The starting design is a 63-residue minibinder that lays two helices against its target, a YciI family protein from Burkholderiaceae. All structures and changes in binding described here come from computation, not experiment.

Target sequence: MEKKYFIFRGIDYAGSKWMREQLLPEHRIYVRKSGAVKMVHGGPLYDEAEEAIGSCLILEADSSADVGKWLSAEPFFHAGLFAITSVDCWGWTYGR

Starting binder: VFSFEFDPEEFERKANRVIRRLLRRARRSKNPSPEELRQLERLARFRRRRRRRLVRLLRSLFR

Modelled complex:
């Protein structure tokens, strides 16, 4: 079965920089794990002052259900860091 | 044998434990700004509404 790609985008609650920093070590460990979901790209979103205000992750998985299971345990998402979240199925056409 | 891995009540319980841990750390350390501490306190107070949105997203992915 062909692998699919998903874009996760999360925007933090305002005033949550310290919270993000506290969770970052656990997040880094989590996204490096091998499994049903592989993070093929990822990193913070920045505002004009170069402060981290969110996350964007490109996830490889067989299904959206696998992505959902993965997100439910991901440290930023799990802790409720994000005020705005979305997941979109994505066609990886360029840059592979 | 293997059923659904997602339990919304367990998700909420674990998330609440994380927020409480962060609040204790923030109050002891004085590291976060007053505004950041207030945001953590708001997150702890309104956790059910915030978690409901996250659960709704997750359920949309499980079909």
């Amino acid at each position: 079965m062909e692998k699919k790609y998903f874009i996760f985008r999360g925007i933090d609650y305002a005033g949550s920089k310290w919270m993000r920093e506290q969770l970052l070590p656990e997040h880094r460990i989590y996204v490096r794990k091998s499994g049903a979901v592989k993070m093929v790209h990822g990193g913070p979103l920045y505002d004009e002052a170069e402060e981290a205000i969110g996350s964007c992750l490109i996830l490889e998985a067989d299904s959206s259900a696998d992505v959902g299971k993965w997100l439910s345990a991901e440290p930023f998402f799990h802790a409720g860091l994000f005020a705005i979240t979305s997941v979109d199925c994505w066609g990886w056409t360029y840059g592979r | 044998v293997f059923s659904f891995e997602f339990d919304p009540e367990e998700f909420e319980r674990k998330a609440n434990r994380v927020i409480r841990r962060l609040l204790r750390r923030a109050r002891r350390s004085k590291n976060p700004s007053p505004e950041e501490l207030r945001q953590l306190e708001r997150l702890a107070r309104f956790r059910r509404r915030r978690r409901r949105r996250l659960v709704r997203l997750l359920r949309s992915l499980f079909r």

Binder residues L22, R25, A26, P32, E36 and L40 gather around the target's W18 and M19, while Q39, L43 and R50 meet target Y13. Binder F11, L54, L57 and L58 surround target F77, and L61 and F62 rest on the target helix beginning at S64. Each candidate carries one or more substitutions in the binder and is compared with the reference, the best design so far.

Problem: If the L54W candidate were built, would it be expected to outbind the reference?

Solution: Probably not; it would fall far short. L54, in the second helix, lies against target F77. Tryptophan keeps that contact and reaches target A79 and G80, while binder L58 loses target L71. The contacts do not explain so large a drop, but a wider footprint is evidently no guarantee of improvement.

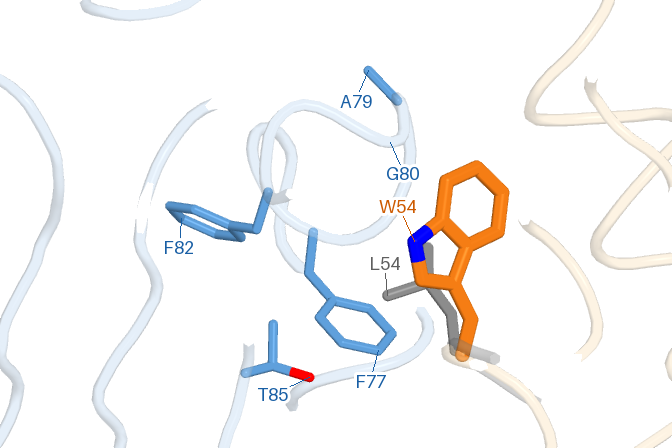
L54W near target F77, A79 and G80, with the old side chain gray, the new one orange and target residues blue. In every panel, a dashed line is a polar contact in that particular model; the text counts only contacts that most of the models share.

Problem: Would L61Y strengthen the binder's predicted grip?

Solution: No, it weakens it greatly. At the end of the second helix, L61 nestles among target S64, V67, G68 and V87, with its backbone hydrogen-bonded to S64 and A65. Tyrosine yields no reliable placement, perhaps because its rigid ring crowds this site.

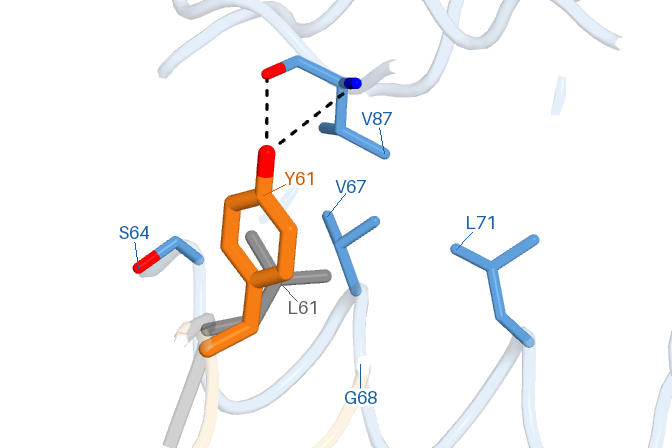
L61Y near target S64, V67, G68 and V87.

Problem: Is the Q39D candidate's modelled binding stronger or weaker?

Solution: Much weaker. Q39, in the second helix, touches target Y13 and G15 and hydrogen-bonds to the A14 backbone. The candidate's position on the target is uncertain. Aspartate is shorter and lacks glutamine's amide donor, so it may be unable to make that bond.

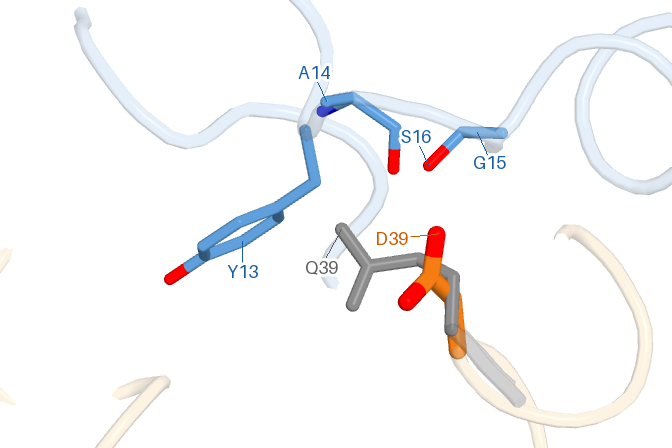
Q39D near target Y13, A14 and G15.

Problem: Is predicted binding impaired by P32E?

Solution: Yes, severely. P32, in the loop between the helices, rests against target W18. With glutamate, no dependable complex emerges. Proline probably both stiffens the turn and offers the tryptophan a nonpolar face, roles that a flexible, charged residue fills poorly.

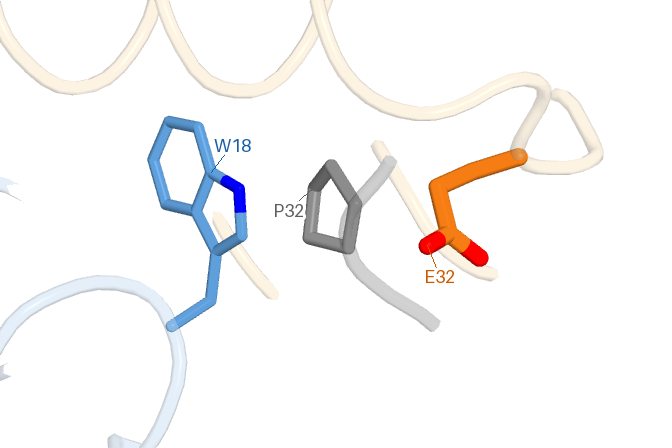
P32E near target W18, with the candidate laid onto the earlier design's pose.

Problem: Comment on whether L22V favours or disfavours computed binding.

Solution: It disfavours it. L22, in the first helix, meets target M19, Q22 and L23. Valine keeps L23 and picks up W18 but loses M19 and Q22, which binder I19 and R25 respectively now lie against. The shorter, branched side chain seems to fill the space less well.

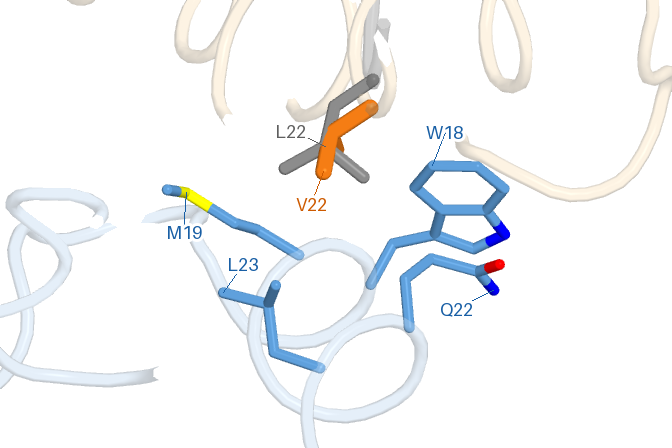
L22V near target W18, M19, Q22 and L23.

Problem: Would the R63T candidate be expected to beat the reference?

Solution: Probably not; it would trail by a wide margin. Neither residue at the binder's C-terminus holds a lasting target contact. Binder E36 slips off target G15, far away, but the contacts offer no real explanation.

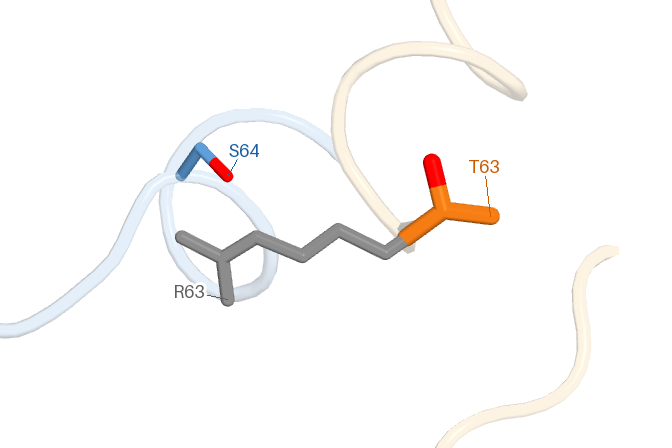
R63T near target S64.

Problem: Would L22I tighten the modelled hold on the target?

Solution: No, it loosens it sharply. With isoleucine in place of the leucine touching target M19, Q22 and L23, the binder cannot be placed with confidence. The isomers are equal in size, so shape is the likely issue: like valine, isoleucine branches next to the backbone and suits a helix less well.

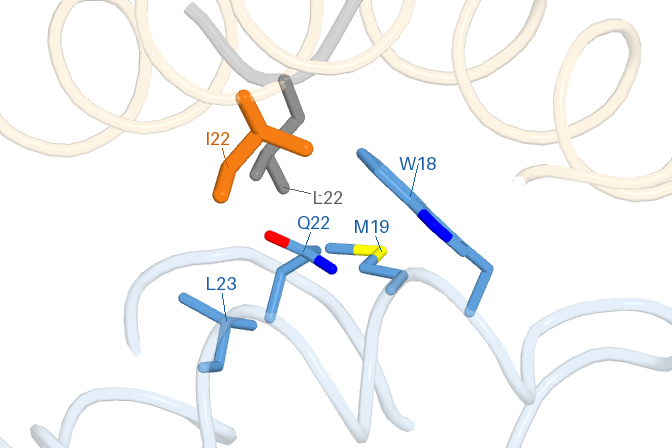
L22I near target W18, M19, Q22 and L23.

Problem: Pick the word for the S60E candidate's predicted binding: stronger or weaker?

Solution: Weaker. Neither serine nor glutamate engages the target steadily from this spot late in the second helix. Nearby, binder L58 loses target L71, but the cause of the decline is unclear.

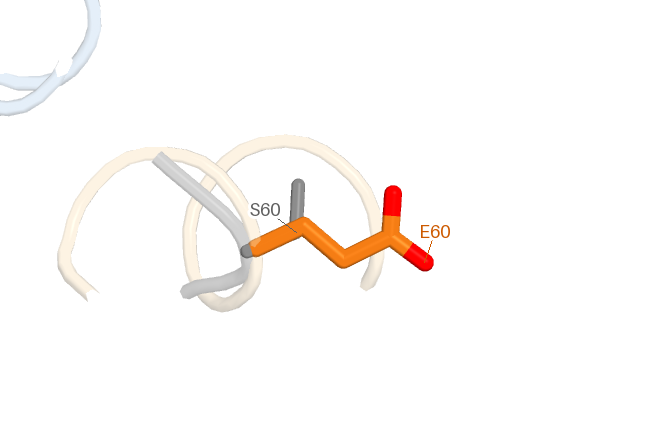
S60E, with no target residue close enough to be drawn.

Problem: Does A15I impair computed binding?

Solution: Yes, heavily. The backbone of A15, in the first helix, hydrogen-bonds to target H78. Isoleucine leaves the binding arrangement unresolved, possibly because its bulk prevents such a close approach.

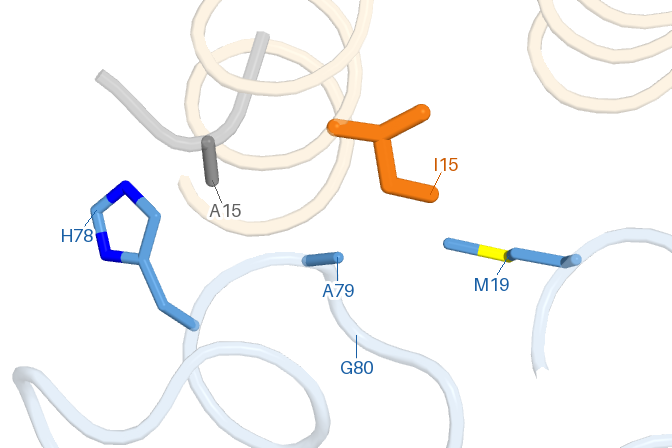
A15I near target M19, H78, A79 and G80.

Problem: Does E36Q/L43V/L61G favour or disfavour predicted binding?

Solution: It strongly disfavours it. Along the second helix, E36 hydrogen-bonds to the backbone of target W18, L43 touches target Y13 and M19, and L61 sits against target V67 and V87. The candidate sheds a charge and nonpolar bulk, and no trustworthy complex results. No single substitution can be blamed.

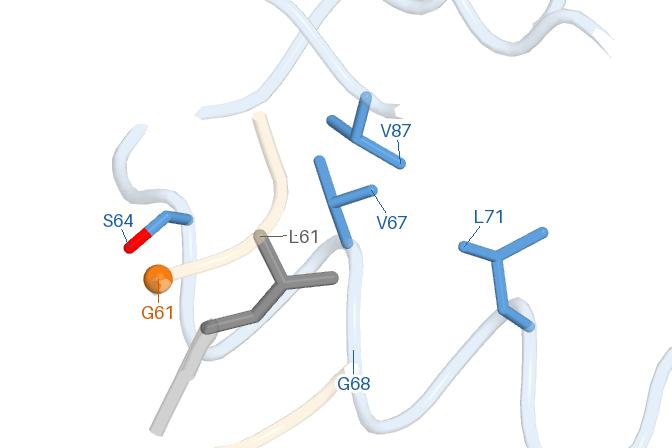
L61G near target S64, V67, G68 and V87, with the candidate laid onto the earlier design's pose.

Problem: Once built, would the F11S candidate be expected to bind better than the reference?

Solution: Probably not; it would be far behind. F11, in the first helix, spreads its ring over target S72, F77 and H78. With serine the binder has no settled position, presumably because a small polar group cannot cover this aromatic patch.

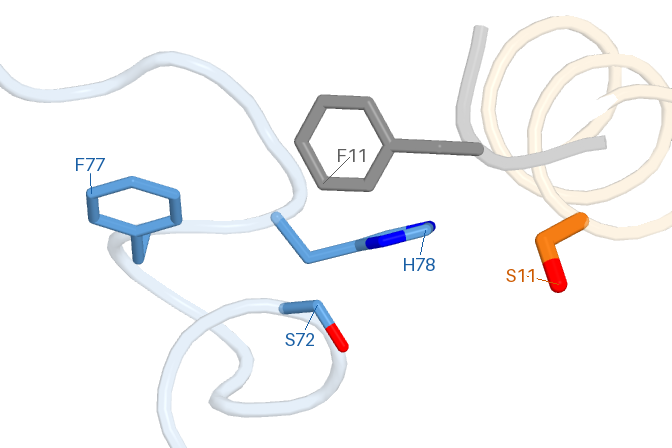
F11S near target S72, F77 and H78, with the candidate laid onto the earlier design's pose.

Problem: Would L61W strengthen the predicted grip?

Solution: No, it weakens it drastically. Like tyrosine, tryptophan gives no convincing fit in place of the leucine beside target V67, G68 and V87. This supports the idea that the site lacks room for a large ring.

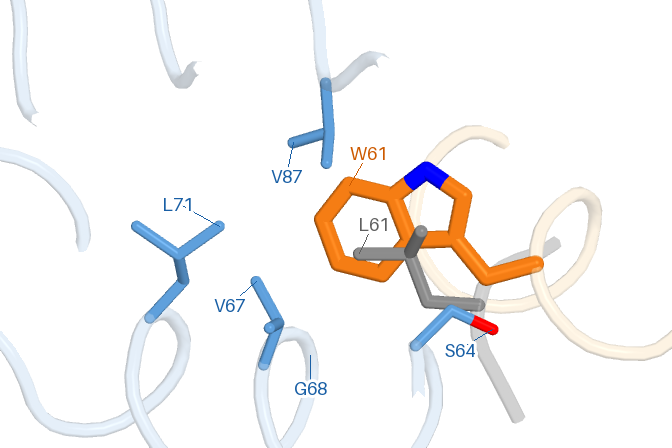
L61W near target S64, V67, G68 and V87.

Problem: Is the L57F candidate's computed binding stronger or weaker?

Solution: Stronger. L57, in the second helix, touches only target F77. Phenylalanine keeps it and extends to the strand residues T85, S86 and V87, suggesting that a flat ring bridges these surfaces well. Binder R53 also gains a hydrogen bond to the target F82 backbone. Binder L58 loses target L71 here too, so that loss alone need not be costly. This candidate becomes the reference.

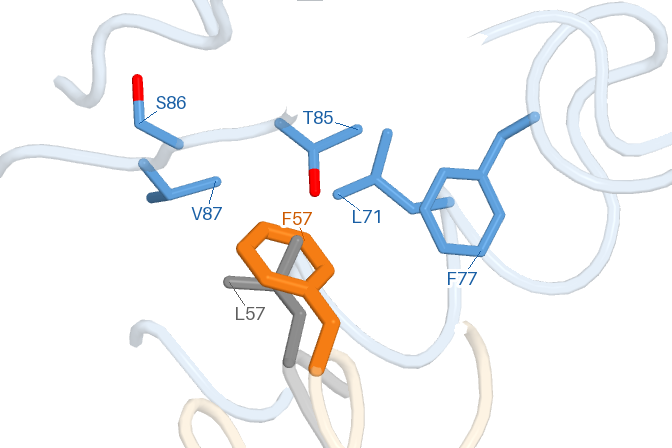
L57F near target F77, T85, S86 and V87.

Problem: With F57 in place, is predicted binding impaired by L22V?

Solution: Yes, badly. Valine only grazes target W18, M19 and L23. Binder R25 loses target W18 and its hydrogen bond to Q22, and binder L43 loses target M19. New contacts from binder V18, I19 and R50 apparently cannot compensate. Leucine is preferred in both backgrounds.

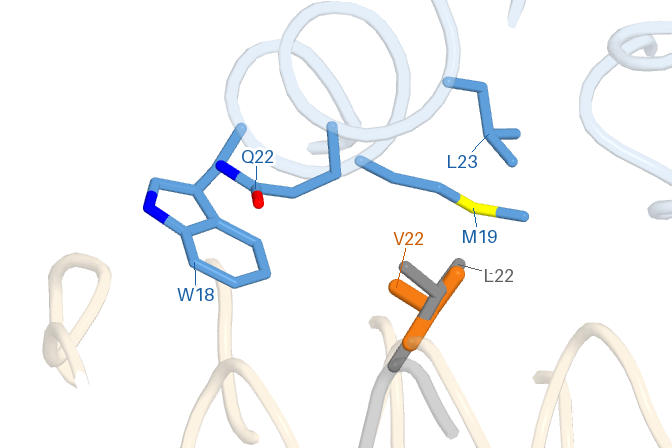
L22V near target W18, M19, Q22 and L23.

Problem: Comment on whether L61M favours or disfavours modelled binding.

Solution: It does neither. Methionine keeps leucine's backbone hydrogen bonds and packing and adds target V67 and L71, while binder L40 loses target M19. A flexible chain can probably adapt where aromatic rings cannot. The reference keeps L61.

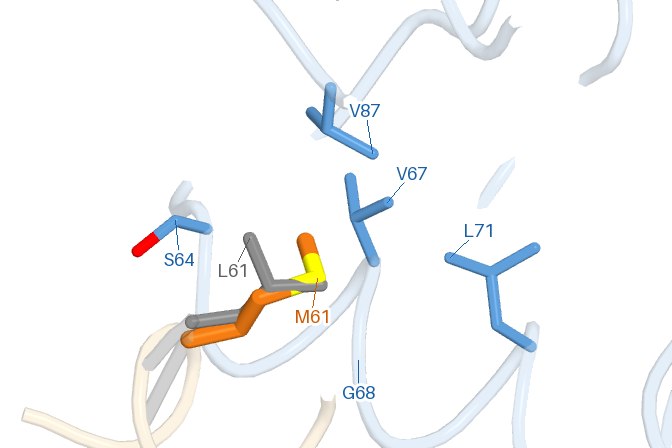
L61M near target S64, V67, G68, L71 and V87.

Problem: Would the I19F candidate be expected to outbind the reference?

Solution: Most likely, yes. I19, in the first helix, only brushes target M19 and A79, whereas phenylalanine settles against M19, plausibly a good match of ring and methionine. Binder V18 gains target A79, and binder R50 bonds to the target G80 backbone. The gain comes despite binder R21, L43 and R53 losing, respectively, a salt bridge to target E26, contact with M19 and a hydrogen bond to Y13. The reference now carries I19F/L57F.

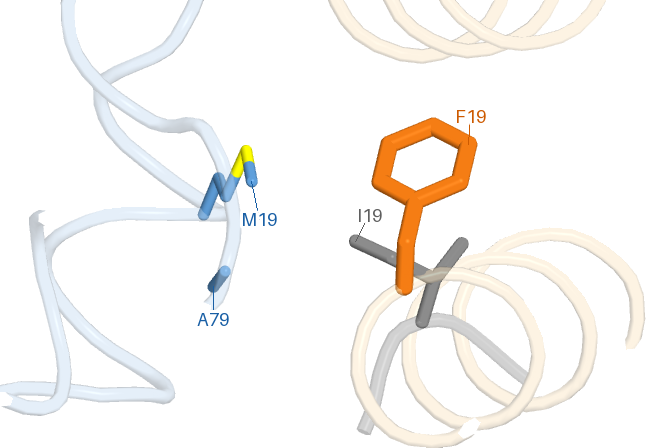
I19F near target M19 and A79.

Problem: Would K14S/N31D/F62I strengthen the computed grip?

Solution: Yes, it does. In the first helix, K14 hardly reaches target H78, while serine hydrogen-bonds to it. In the connecting loop, D31 skims target W18 just as N31 does. Near the C-terminus, I62 keeps F62's contacts with target A65 and G68 and adds K69, and binder L58 regains target L71. The new bond and packing may both help, but the credit cannot be divided. All three substitutions are kept.

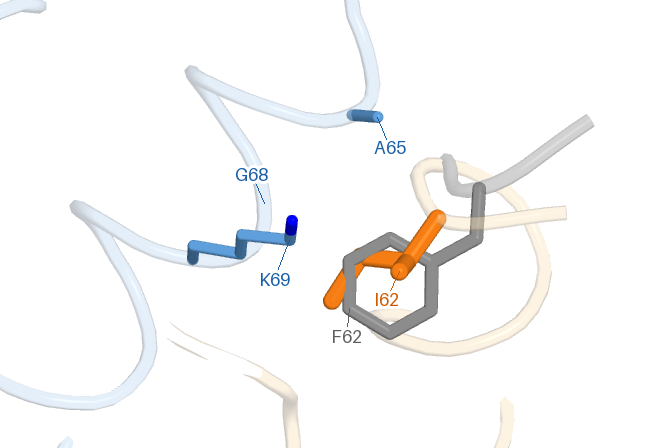
F62I near target A65, G68 and K69.

The best design overall is K14S/I19F/N31D/L57F/F62I. It is predicted to bind far better than the start, with a confidently modelled interface.

Final binder: VFSFEFDPEEFERSANRVFRRLLRRARRSKDPSPEELRQLERLARFRRRRRRRLVRFLRSLIR

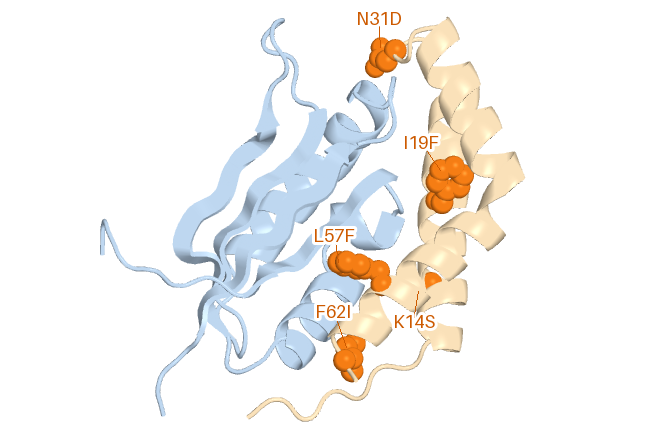
The whole final complex, with the target pale blue, the binder pale orange and side chains that differ from the start as orange spheres.

The predictions favour nonpolar side chains of the right shape on two target patches. Around target F77, H78 and the T85–V87 strand, they favour phenylalanine at binder positions 11 and 57, leucine at 54 and a small alanine at 15. Around target W18, M19 and L23, they favour phenylalanine at binder 19, leucine at 22 and proline at 32. Binder 61 suits leucine or methionine against target G68 and V87, and glutamine at binder 39 supplies a hydrogen bond to the target A14 backbone. Binder S14, D31 and I62 are supported only as a set.

The predictions argue against large rings at binder 54 and 61, branching next to the backbone at 15 and 22, serine at 11, and acidic residues at 32 and 39. They also favour keeping S60 and R63, where the substitutions tried lower predicted binding even without steady target contact.